Target, a polyketide cyclase/dehydrase from Hyphomicrobiales: MTTIVETTRIAERPDALWHEIGRFGAVGEWHPLLDKVESEGEREGCRRTAEAKDGSRQTERLFETDAEQHFYRYGIESTTMPVRDYVAEFKVQDNHDGTSTVVWLAEFQPEADEPKATEAIRDFLRTGLNNLAAVHGK

Starting minibinder, 77 residues: DAEEIERRAAAVREIMKRLRESPAYRRLFEQAVDASGEDDPDLDLVRVRFDFRLSYEIWDSYSDPEAMAAILALADQ

This is the structural model for those sequences.
């Protein structure tokens, strides 16, 4: 089991930031490596299909969302990446000073080439969070 | 099967709420902080990861009566 945690600080209140980025389908609006994201909806049980610029694709299922604690949790149903049992959490953490920390956590079982899969996933999460920080100010 | 996923998520939230109010949660969280190996860990980040792992364990155990009974026993300590 491999665990990756990426974070960034954003100068926005958690409720305001969650309103902008907390929808399951919203990842395609802010992640620079994604070409197309389609979502069935925003309720638990809904799927999203994410297609990246490099041609990789994932179908992911939302299994928990909490608008009061500002997180959602999802798992991969199908992927072109060499990983199994991929689960993740996207959370807007309250810093209690008018700012937020966005936490993007992933856990998975890598297949034969773990370092390449791990680095690709880390880069994907980090790139997304870096763009959020650039767009929303620091 | 969206309705079953919604019920499972609701059950996980309820069990997590009970666990957070129990002494077992504090004990397990302190163990997670110690396991980080850092002198001054980011406690908020440790808690995010800890809550995620605990919630996922409950989620994964939802259909296993023996595992669920053990989790509920922890929540009642």

The site lay mostly on the target's strands. Binder helix 3 covered a patch that included target Val5, Phe63, Arg73, Val87, Leu105 and Glu107, while helix 1 reached the loop carrying target Arg43 and Glu44. All structures and effects on binding here are computational predictions, not measurements. Each step edited the incumbent, the best design up to that point, and was compared with it.

## Step 1: E6N/R49A

For binding to the target, E6N/R49A was predicted to be neutral. In helix 1, binder Glu6 had formed a salt bridge with target Arg43, and Asn6 hydrogen-bonded to target Glu44 instead. In helix 3, Arg49 had rested against target Thr3 and Leu105, whereas Ala49 only grazed Leu105. Neither original side chain seemed essential, though opposing effects could have cancelled. The incumbent stayed.

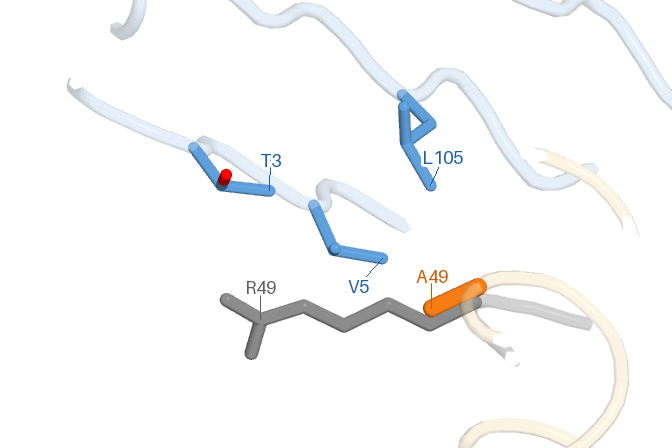
R49A near target Thr3, Val5 and Leu105, with the old side chain gray, the new one orange and target residues blue. Here and below, any dashes link polar atoms that lie close in one sampled model; some don't hold up in repeat predictions, and the text doesn't count them.

## Step 2: I5L

The binder was altered by I5L, and its predicted grip was greatly loosened. Ile5, in helix 1, had fitted against target Glu44, Gly45 and Arg61; with leucine, the binder could not be placed reliably. The two residues are equally large and similarly hydrophobic, so the fit probably depended on isoleucine's branch close to the backbone. The edit was dropped.

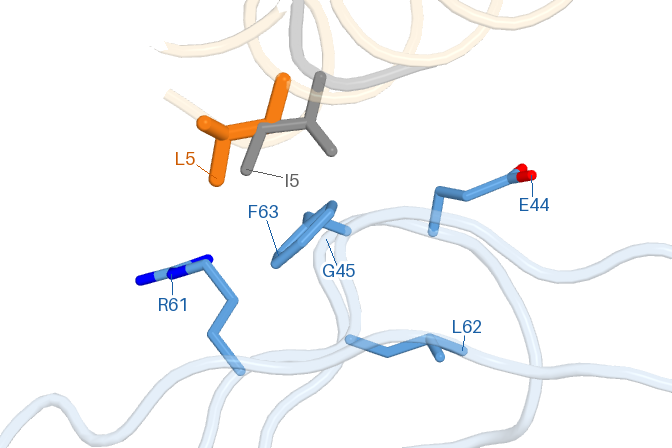
I5L beside target Glu44, Gly45, Arg61 and Phe63.

## Step 3: D51E/A69R

With D51E/A69R, modelled binding was diminished. Binder Asp51 in helix 3 had only brushed target Arg73, and Ala69 in helix 4 had made no lasting contact. The variant's position on the target was uncertain, and such sparse contacts did not explain why. Neither edit was kept.

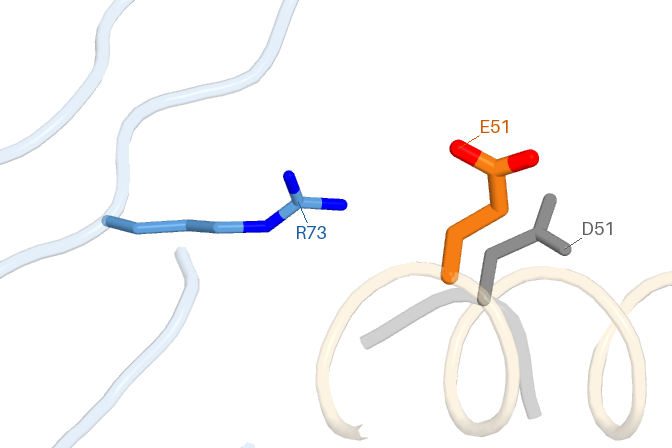
D51E beside target Arg73.

## Step 4: D44G/R53S

D44G/R53S was computed to be strongly detrimental, and no dependable complex emerged. In helix 3, binder Asp44 had just reached target Gln93, while Arg53 had hydrogen-bonded to target Thr3 and formed a salt bridge with Glu107. Serine is too short and lacks the charge to replace that bridge, and glycine tends to destabilize helices. Either could have contributed, and both were discarded.

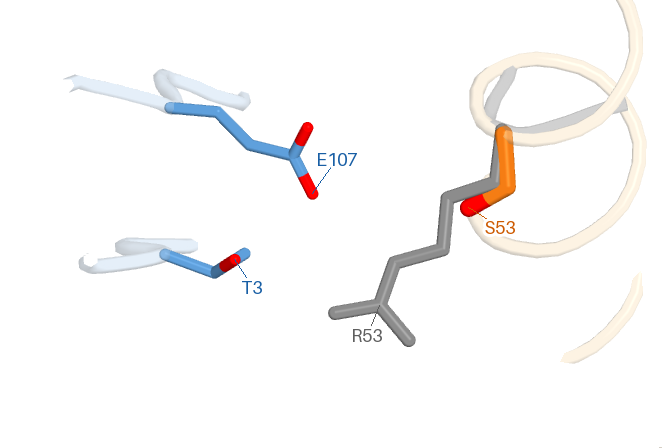
R53S with target Thr3 and Glu107.

## Step 5: R13Q/W59Y

After R13Q/W59Y, the binder's modelled hold was much weaker. Arg13 in helix 1 had paired with target Glu44 and hydrogen-bonded to the backbone of Thr65; Trp59 in helix 3 had leaned on target Phe63. The variant found no convincing placement. Glutamine cannot form a salt bridge, a plausible cause, but the smaller ring at position 59 was not tested separately. The incumbent stood.

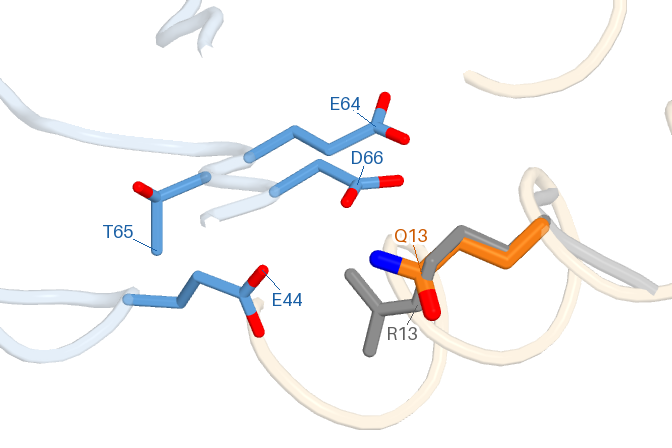
R13Q laid onto the earlier design's pose, near target Glu44, Glu64 and Thr65.

## Step 6: V12F

V12F reduced predicted binding. Binder Val12 in helix 1 had skimmed target Glu64, whereas phenylalanine pressed against both Phe63 and Glu64. Binder Arg20 gained a salt bridge to Glu64, and Ser55 gained a hydrogen bond to it and contact with target Arg73. However, binder Leu45 lost touch with target Val103. The bulky ring may have shifted the binder at the expense of that hydrophobic contact. Valine was retained.

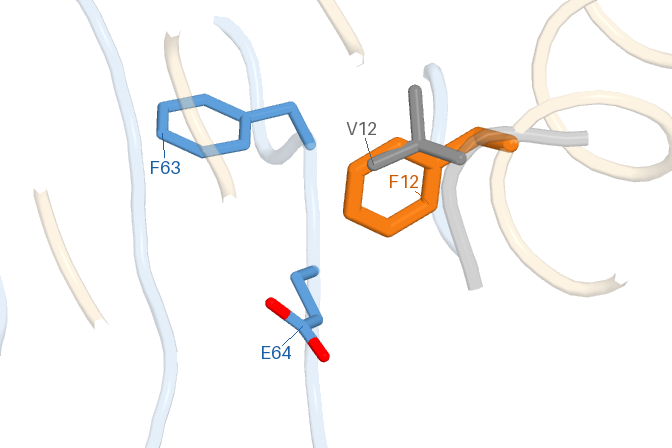
V12F near target Phe63 and Glu64, with the old binder laid onto the new pose.

## Step 7: R13H/F52K

R13H/F52K was highly detrimental to predicted binding and left the docking unresolved. Binder Phe52, in helix 3, had nestled among target Arg73, Val87, Ala88, Glu89, Leu105 and Glu107. Lysine offers a charged tip and no flat ring for that partly hydrophobic surface. Histidine, shorter and mostly uncharged, was also a poor substitute for Arg13 opposite target Glu44. The two effects could not be separated, and the pair was rejected.

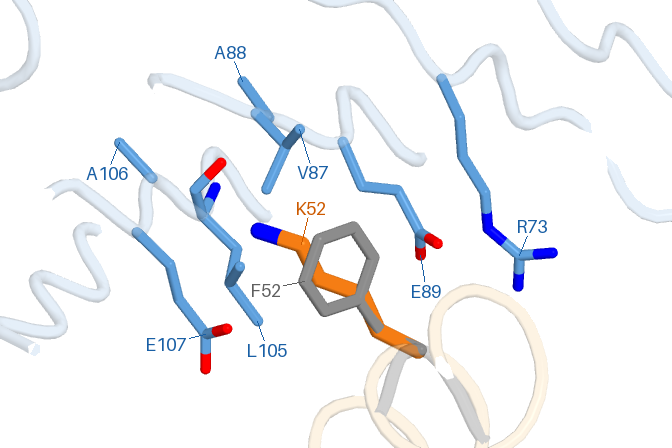
F52K laid onto the earlier design's pose, among target Arg73, Val87, Glu89, Leu105 and Glu107.

## Step 8: Y56M/W59R

Y56M/W59R altered helix 3, and the computed grip was greatly tightened. Binder Tyr56 had lain against target Phe63 and Val87; Met56 lay against Arg73 and Val87. Arg59 took over Trp59's contact with Phe63. Flexible side chains may have fitted this surface better than rigid rings, and arginine can stack against an aromatic face. Neither edit was tried alone. The pair became the incumbent.

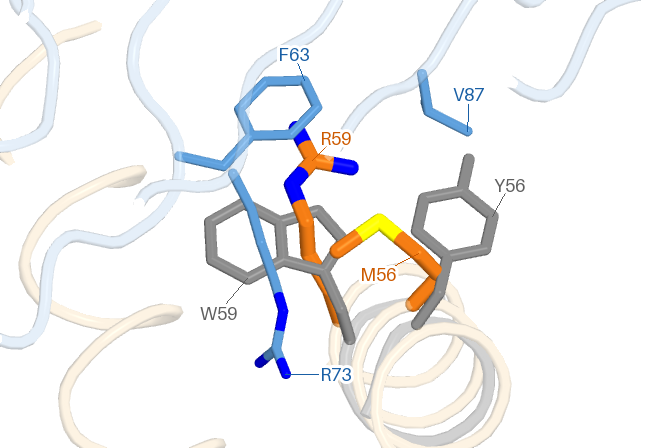
Y56M/W59R with target Phe63, Arg73 and Val87.

## Step 9: Q77E

Q77E enhanced modelled binding. The binder's last residue, in a loop, made no persistent contact with the target as either glutamine or glutamate. The edit added a negative charge, but the contacts offered no explanation for the gain. It was carried forward.

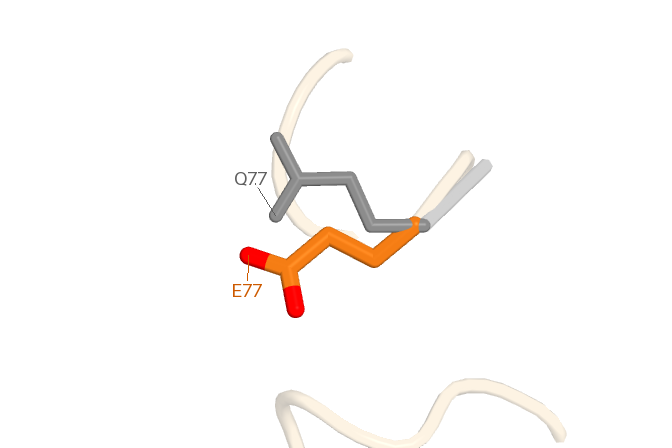
Q77E, with no target residue close enough to be drawn.

## Step 10: R49N/D51Q

For binding, R49N/D51Q was predicted to be very harmful. In the incumbent, binder Arg49 lay against target Thr3 and Leu105, hydrogen-bonded to Thr3 and formed a salt bridge with Glu107. The variant docked differently, with Asn49 against target Phe63 and Gln51 lacking Asp51's faint contact with Arg73. Since alanine had been tolerated at position 49 in step 1, losing arginine was probably not the whole story; asparagine's poor helix propensity or the lost charge at 51 may have mattered. Both edits were dropped.

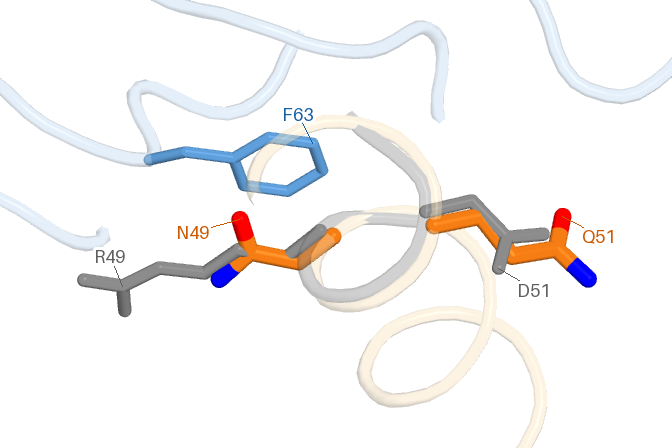
R49N/D51Q near target Phe63, with the old binder laid onto the new pose.

## Step 11: R13N/D44Q

With R13N/D44Q, the binder's predicted hold slackened sharply. Binder Arg13's links to target Glu44 and Thr65 vanished as the binder moved, leaving Asn13 loosely beside target Met1 and Thr3. Gln44 grazed target Asp85, where Asp44 had grazed Gln93. This again suggested that Arg13 helped anchor helix 1, although it was never replaced alone. The incumbent remained.

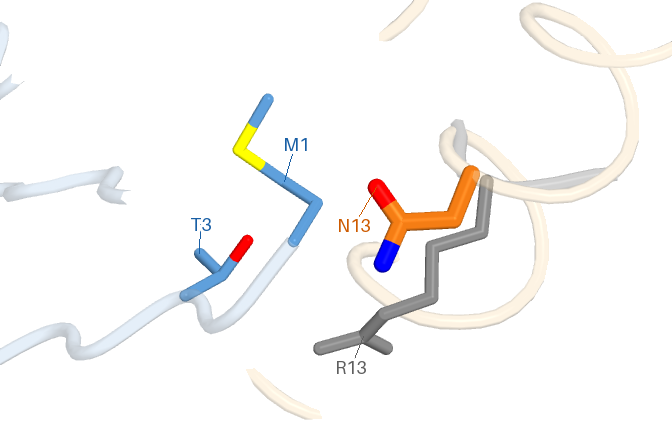
R13N near target Met1 and Thr3, with the old binder laid onto the new pose.

## Step 12: R53E

R53E greatly diminished computed binding. Binder Arg53 had formed a salt bridge with target Glu107, and reversing the charge would have set acid against acid. The binder settled elsewhere, where Glu53 still lay near a like charge, target Glu64. As a single edit, this was direct evidence in favor of arginine here, and Arg53 was kept.

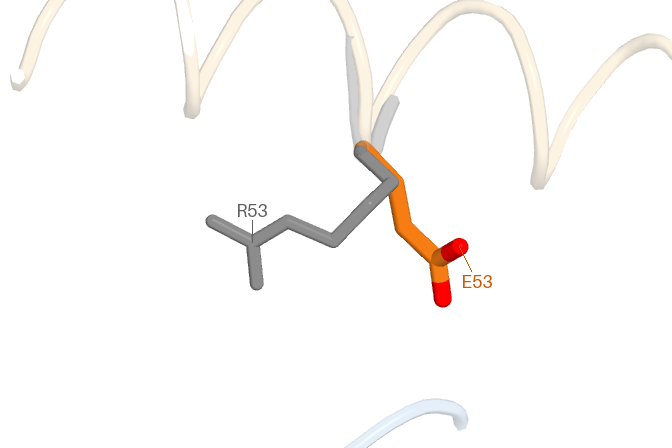
R53E, with the old binder laid onto the new pose and no target residue close enough to be drawn.

## Step 13: E6R/R49V

E6R/R49V was beneficial for predicted binding. Binder Arg6 gave up Glu6's salt bridge and sat near the like charge of target Arg43, yet it lay along Arg43 and Glu44 and hydrogen-bonded to the Glu44 backbone. Val49 shed Arg49's polar links and only lightly met target Val5 and Leu105.

Meanwhile, binder Arg53 picked up the hydrogen bond to target Thr3 and fitted against Glu107, and the backbone of binder Asp44 bonded to target Gln93. Removing a neighboring arginine may have freed Arg53 to serve both partners, though credit could not be divided between the edits. Both joined the incumbent.

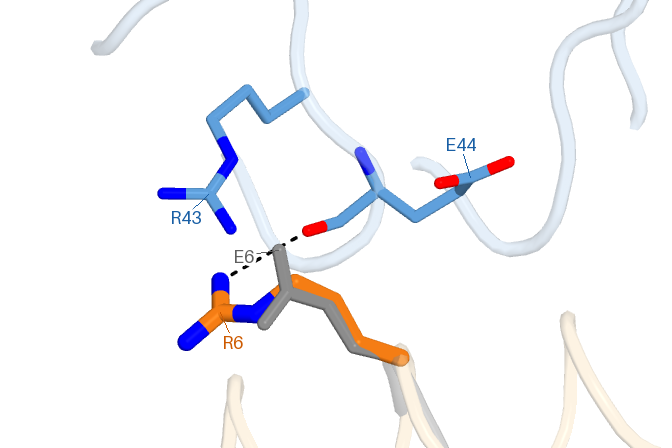
E6R beside target Arg43 and Glu44.

## Step 14: S55A

The binder was altered by S55A, and its modelled grip stayed about the same. Ser55 in helix 3 had both touched and hydrogen-bonded to target Arg73. Alanine kept the touch without the bond, suggesting that the hydroxyl contributed little. The incumbent kept serine.

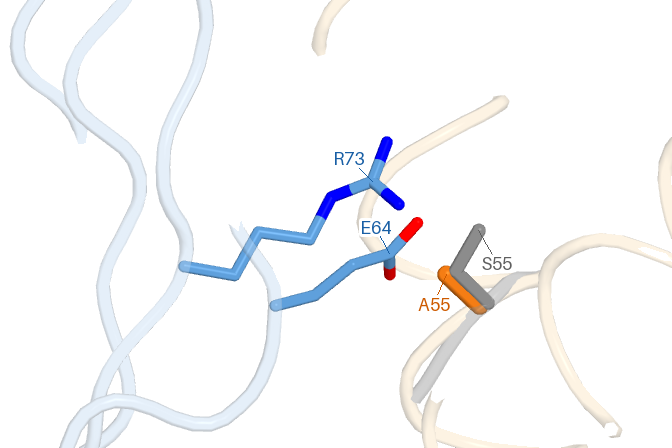
S55A near target Glu64 and Arg73.

## Step 15: F52K/R53D

Predicted binding fell steeply with F52K/R53D, and no trustworthy arrangement was found. The pair removed the binder's Phe52 ring from the patch around target Val87 and Leu105, and replaced Arg53 with an acid where target Glu107 had been its partner. Step 12 suggested that charge reversal alone could suffice, so the lysine's share was unclear. Neither edit survived.

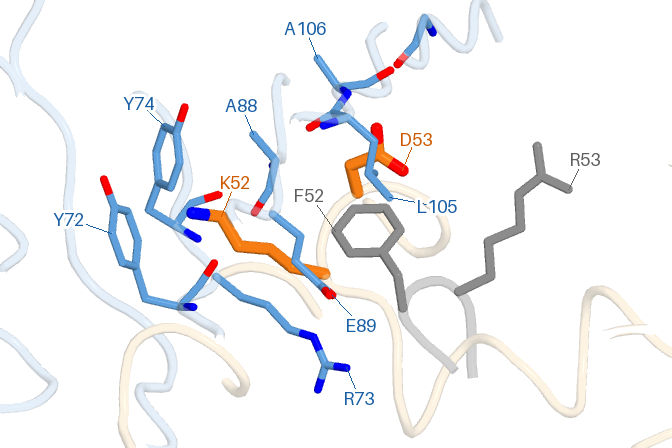
F52K/R53D laid onto the earlier design's pose, near target Arg73, Ala88, Glu89 and Leu105.

## Step 16: F50L/S55A

F50L/S55A was computed to be roughly neutral. Binder position 50, in helix 3, stayed clear of the target with either side chain, and Ala55 again rested on target Arg73 without a hydrogen bond. Given step 14, leucine appeared to be a harmless hydrophobic replacement. The incumbent was unchanged.

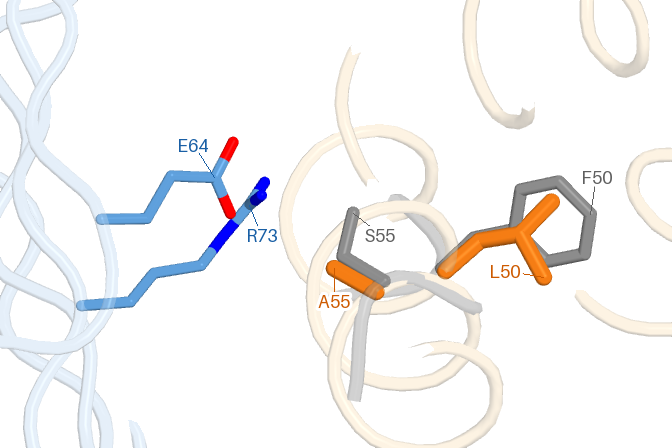
F50L/S55A with target Glu64 and Arg73.

## Step 17: E14S

After E14S, the binder's expected hold was much as before. Although next to Arg13 in helix 1, neither Glu14 nor Ser14 consistently met the target, which probably explained the indifference. The edit was not adopted.

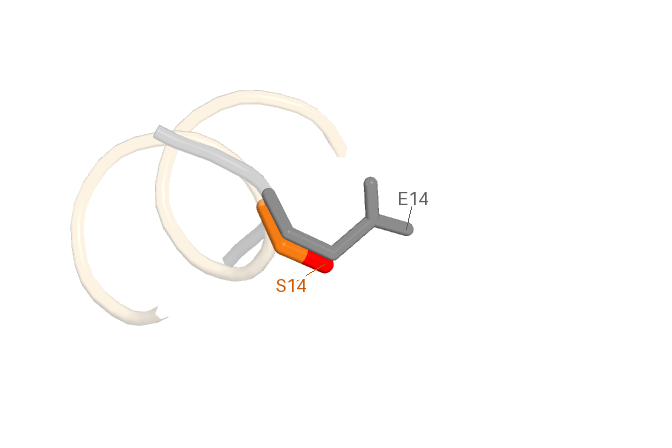
E14S, with no target residue near enough to be shown.

## Step 18: A9Q/V48W

A9Q/V48W greatly reduced modelled binding. Binder Ala9 in helix 1 had sat against target Glu44; Gln9 instead reached Phe63 and Glu64, hydrogen-bonding to the latter. Val48 in helix 3 had met target Lys91, while Trp48 spread over Glu89, Lys91, Val103 and Leu105 and hydrogen-bonded to Glu89. Binder Val49 also settled onto Leu105.

However, binder Ile5 lost target Glu44, Leu45 lost target Val5, and Asp44 lost its backbone bond to target Gln93. One or both larger side chains may have wedged the helices out of place. The pair was rejected.

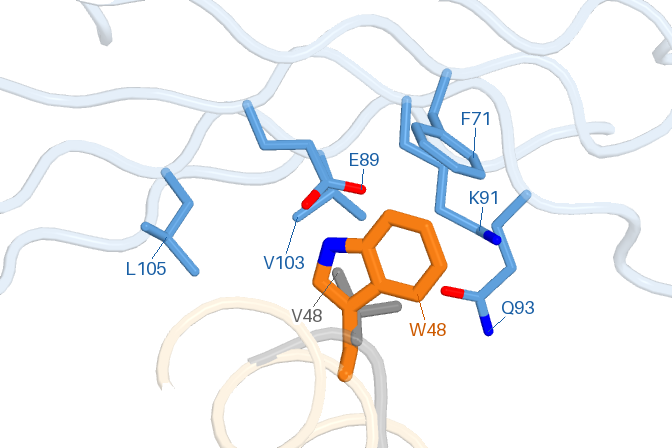
V48W among target Glu89, Lys91, Val103 and Leu105.

## Final design

The best design was the incumbent from step 13, carrying E6R/R49V/Y56M/W59R/Q77E. It was predicted to bind far better than the start, with a confidently modelled interface.

Final sequence: DAEEIRRRAAAVREIMKRLRESPAYRRLFEQAVDASGEDDPDLDLVRVVFDFRLSMEIRDSYSDPEAMAAILALADE

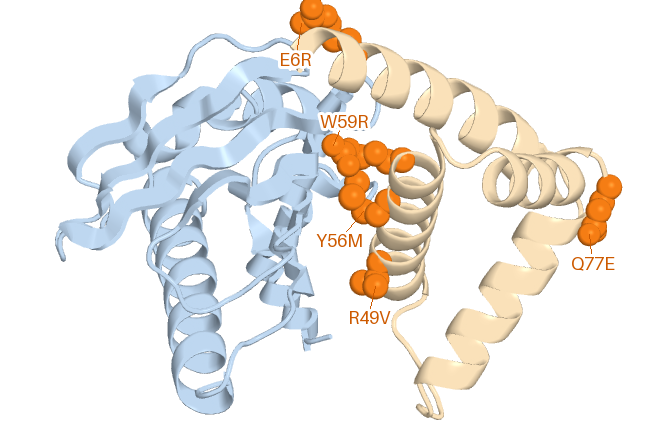
The final complex, with the target pale blue, the binder pale orange and side chains that differ from the start as orange spheres.

## What the target favored

On binder helix 3, the predictions favored a hydrophobic face with a positive anchor: Leu45 against target Val5, Thr7 and Val103, Phe52 over the patch around Val87 and Leu105, and Arg53 paired with Glu107. Flexible Met56 and Arg59, as a pair, suited target Phe63, Arg73 and Val87 better than the original aromatics. Serine or alanine served at position 55.

On helix 1, they favored branched Ile5 against target Glu44, Gly45 and Arg61, and Arg13 opposite Glu44. Arg6 helped in combination with a small Val49, and Glu77 helped for no visible reason. Single edits supported Ile5 and Arg53; the case for Arg13 and Phe52 rested on paired edits, and that for Leu45 on contacts alone.

The predictions disfavored an acid at binder position 53, leucine at 5, phenylalanine at 12, enlarging 9 and 48 together, and every pair that replaced Arg13, Asp44, Asp51 or Phe52. New contacts from bulkier side chains did not pay when established ones were lost.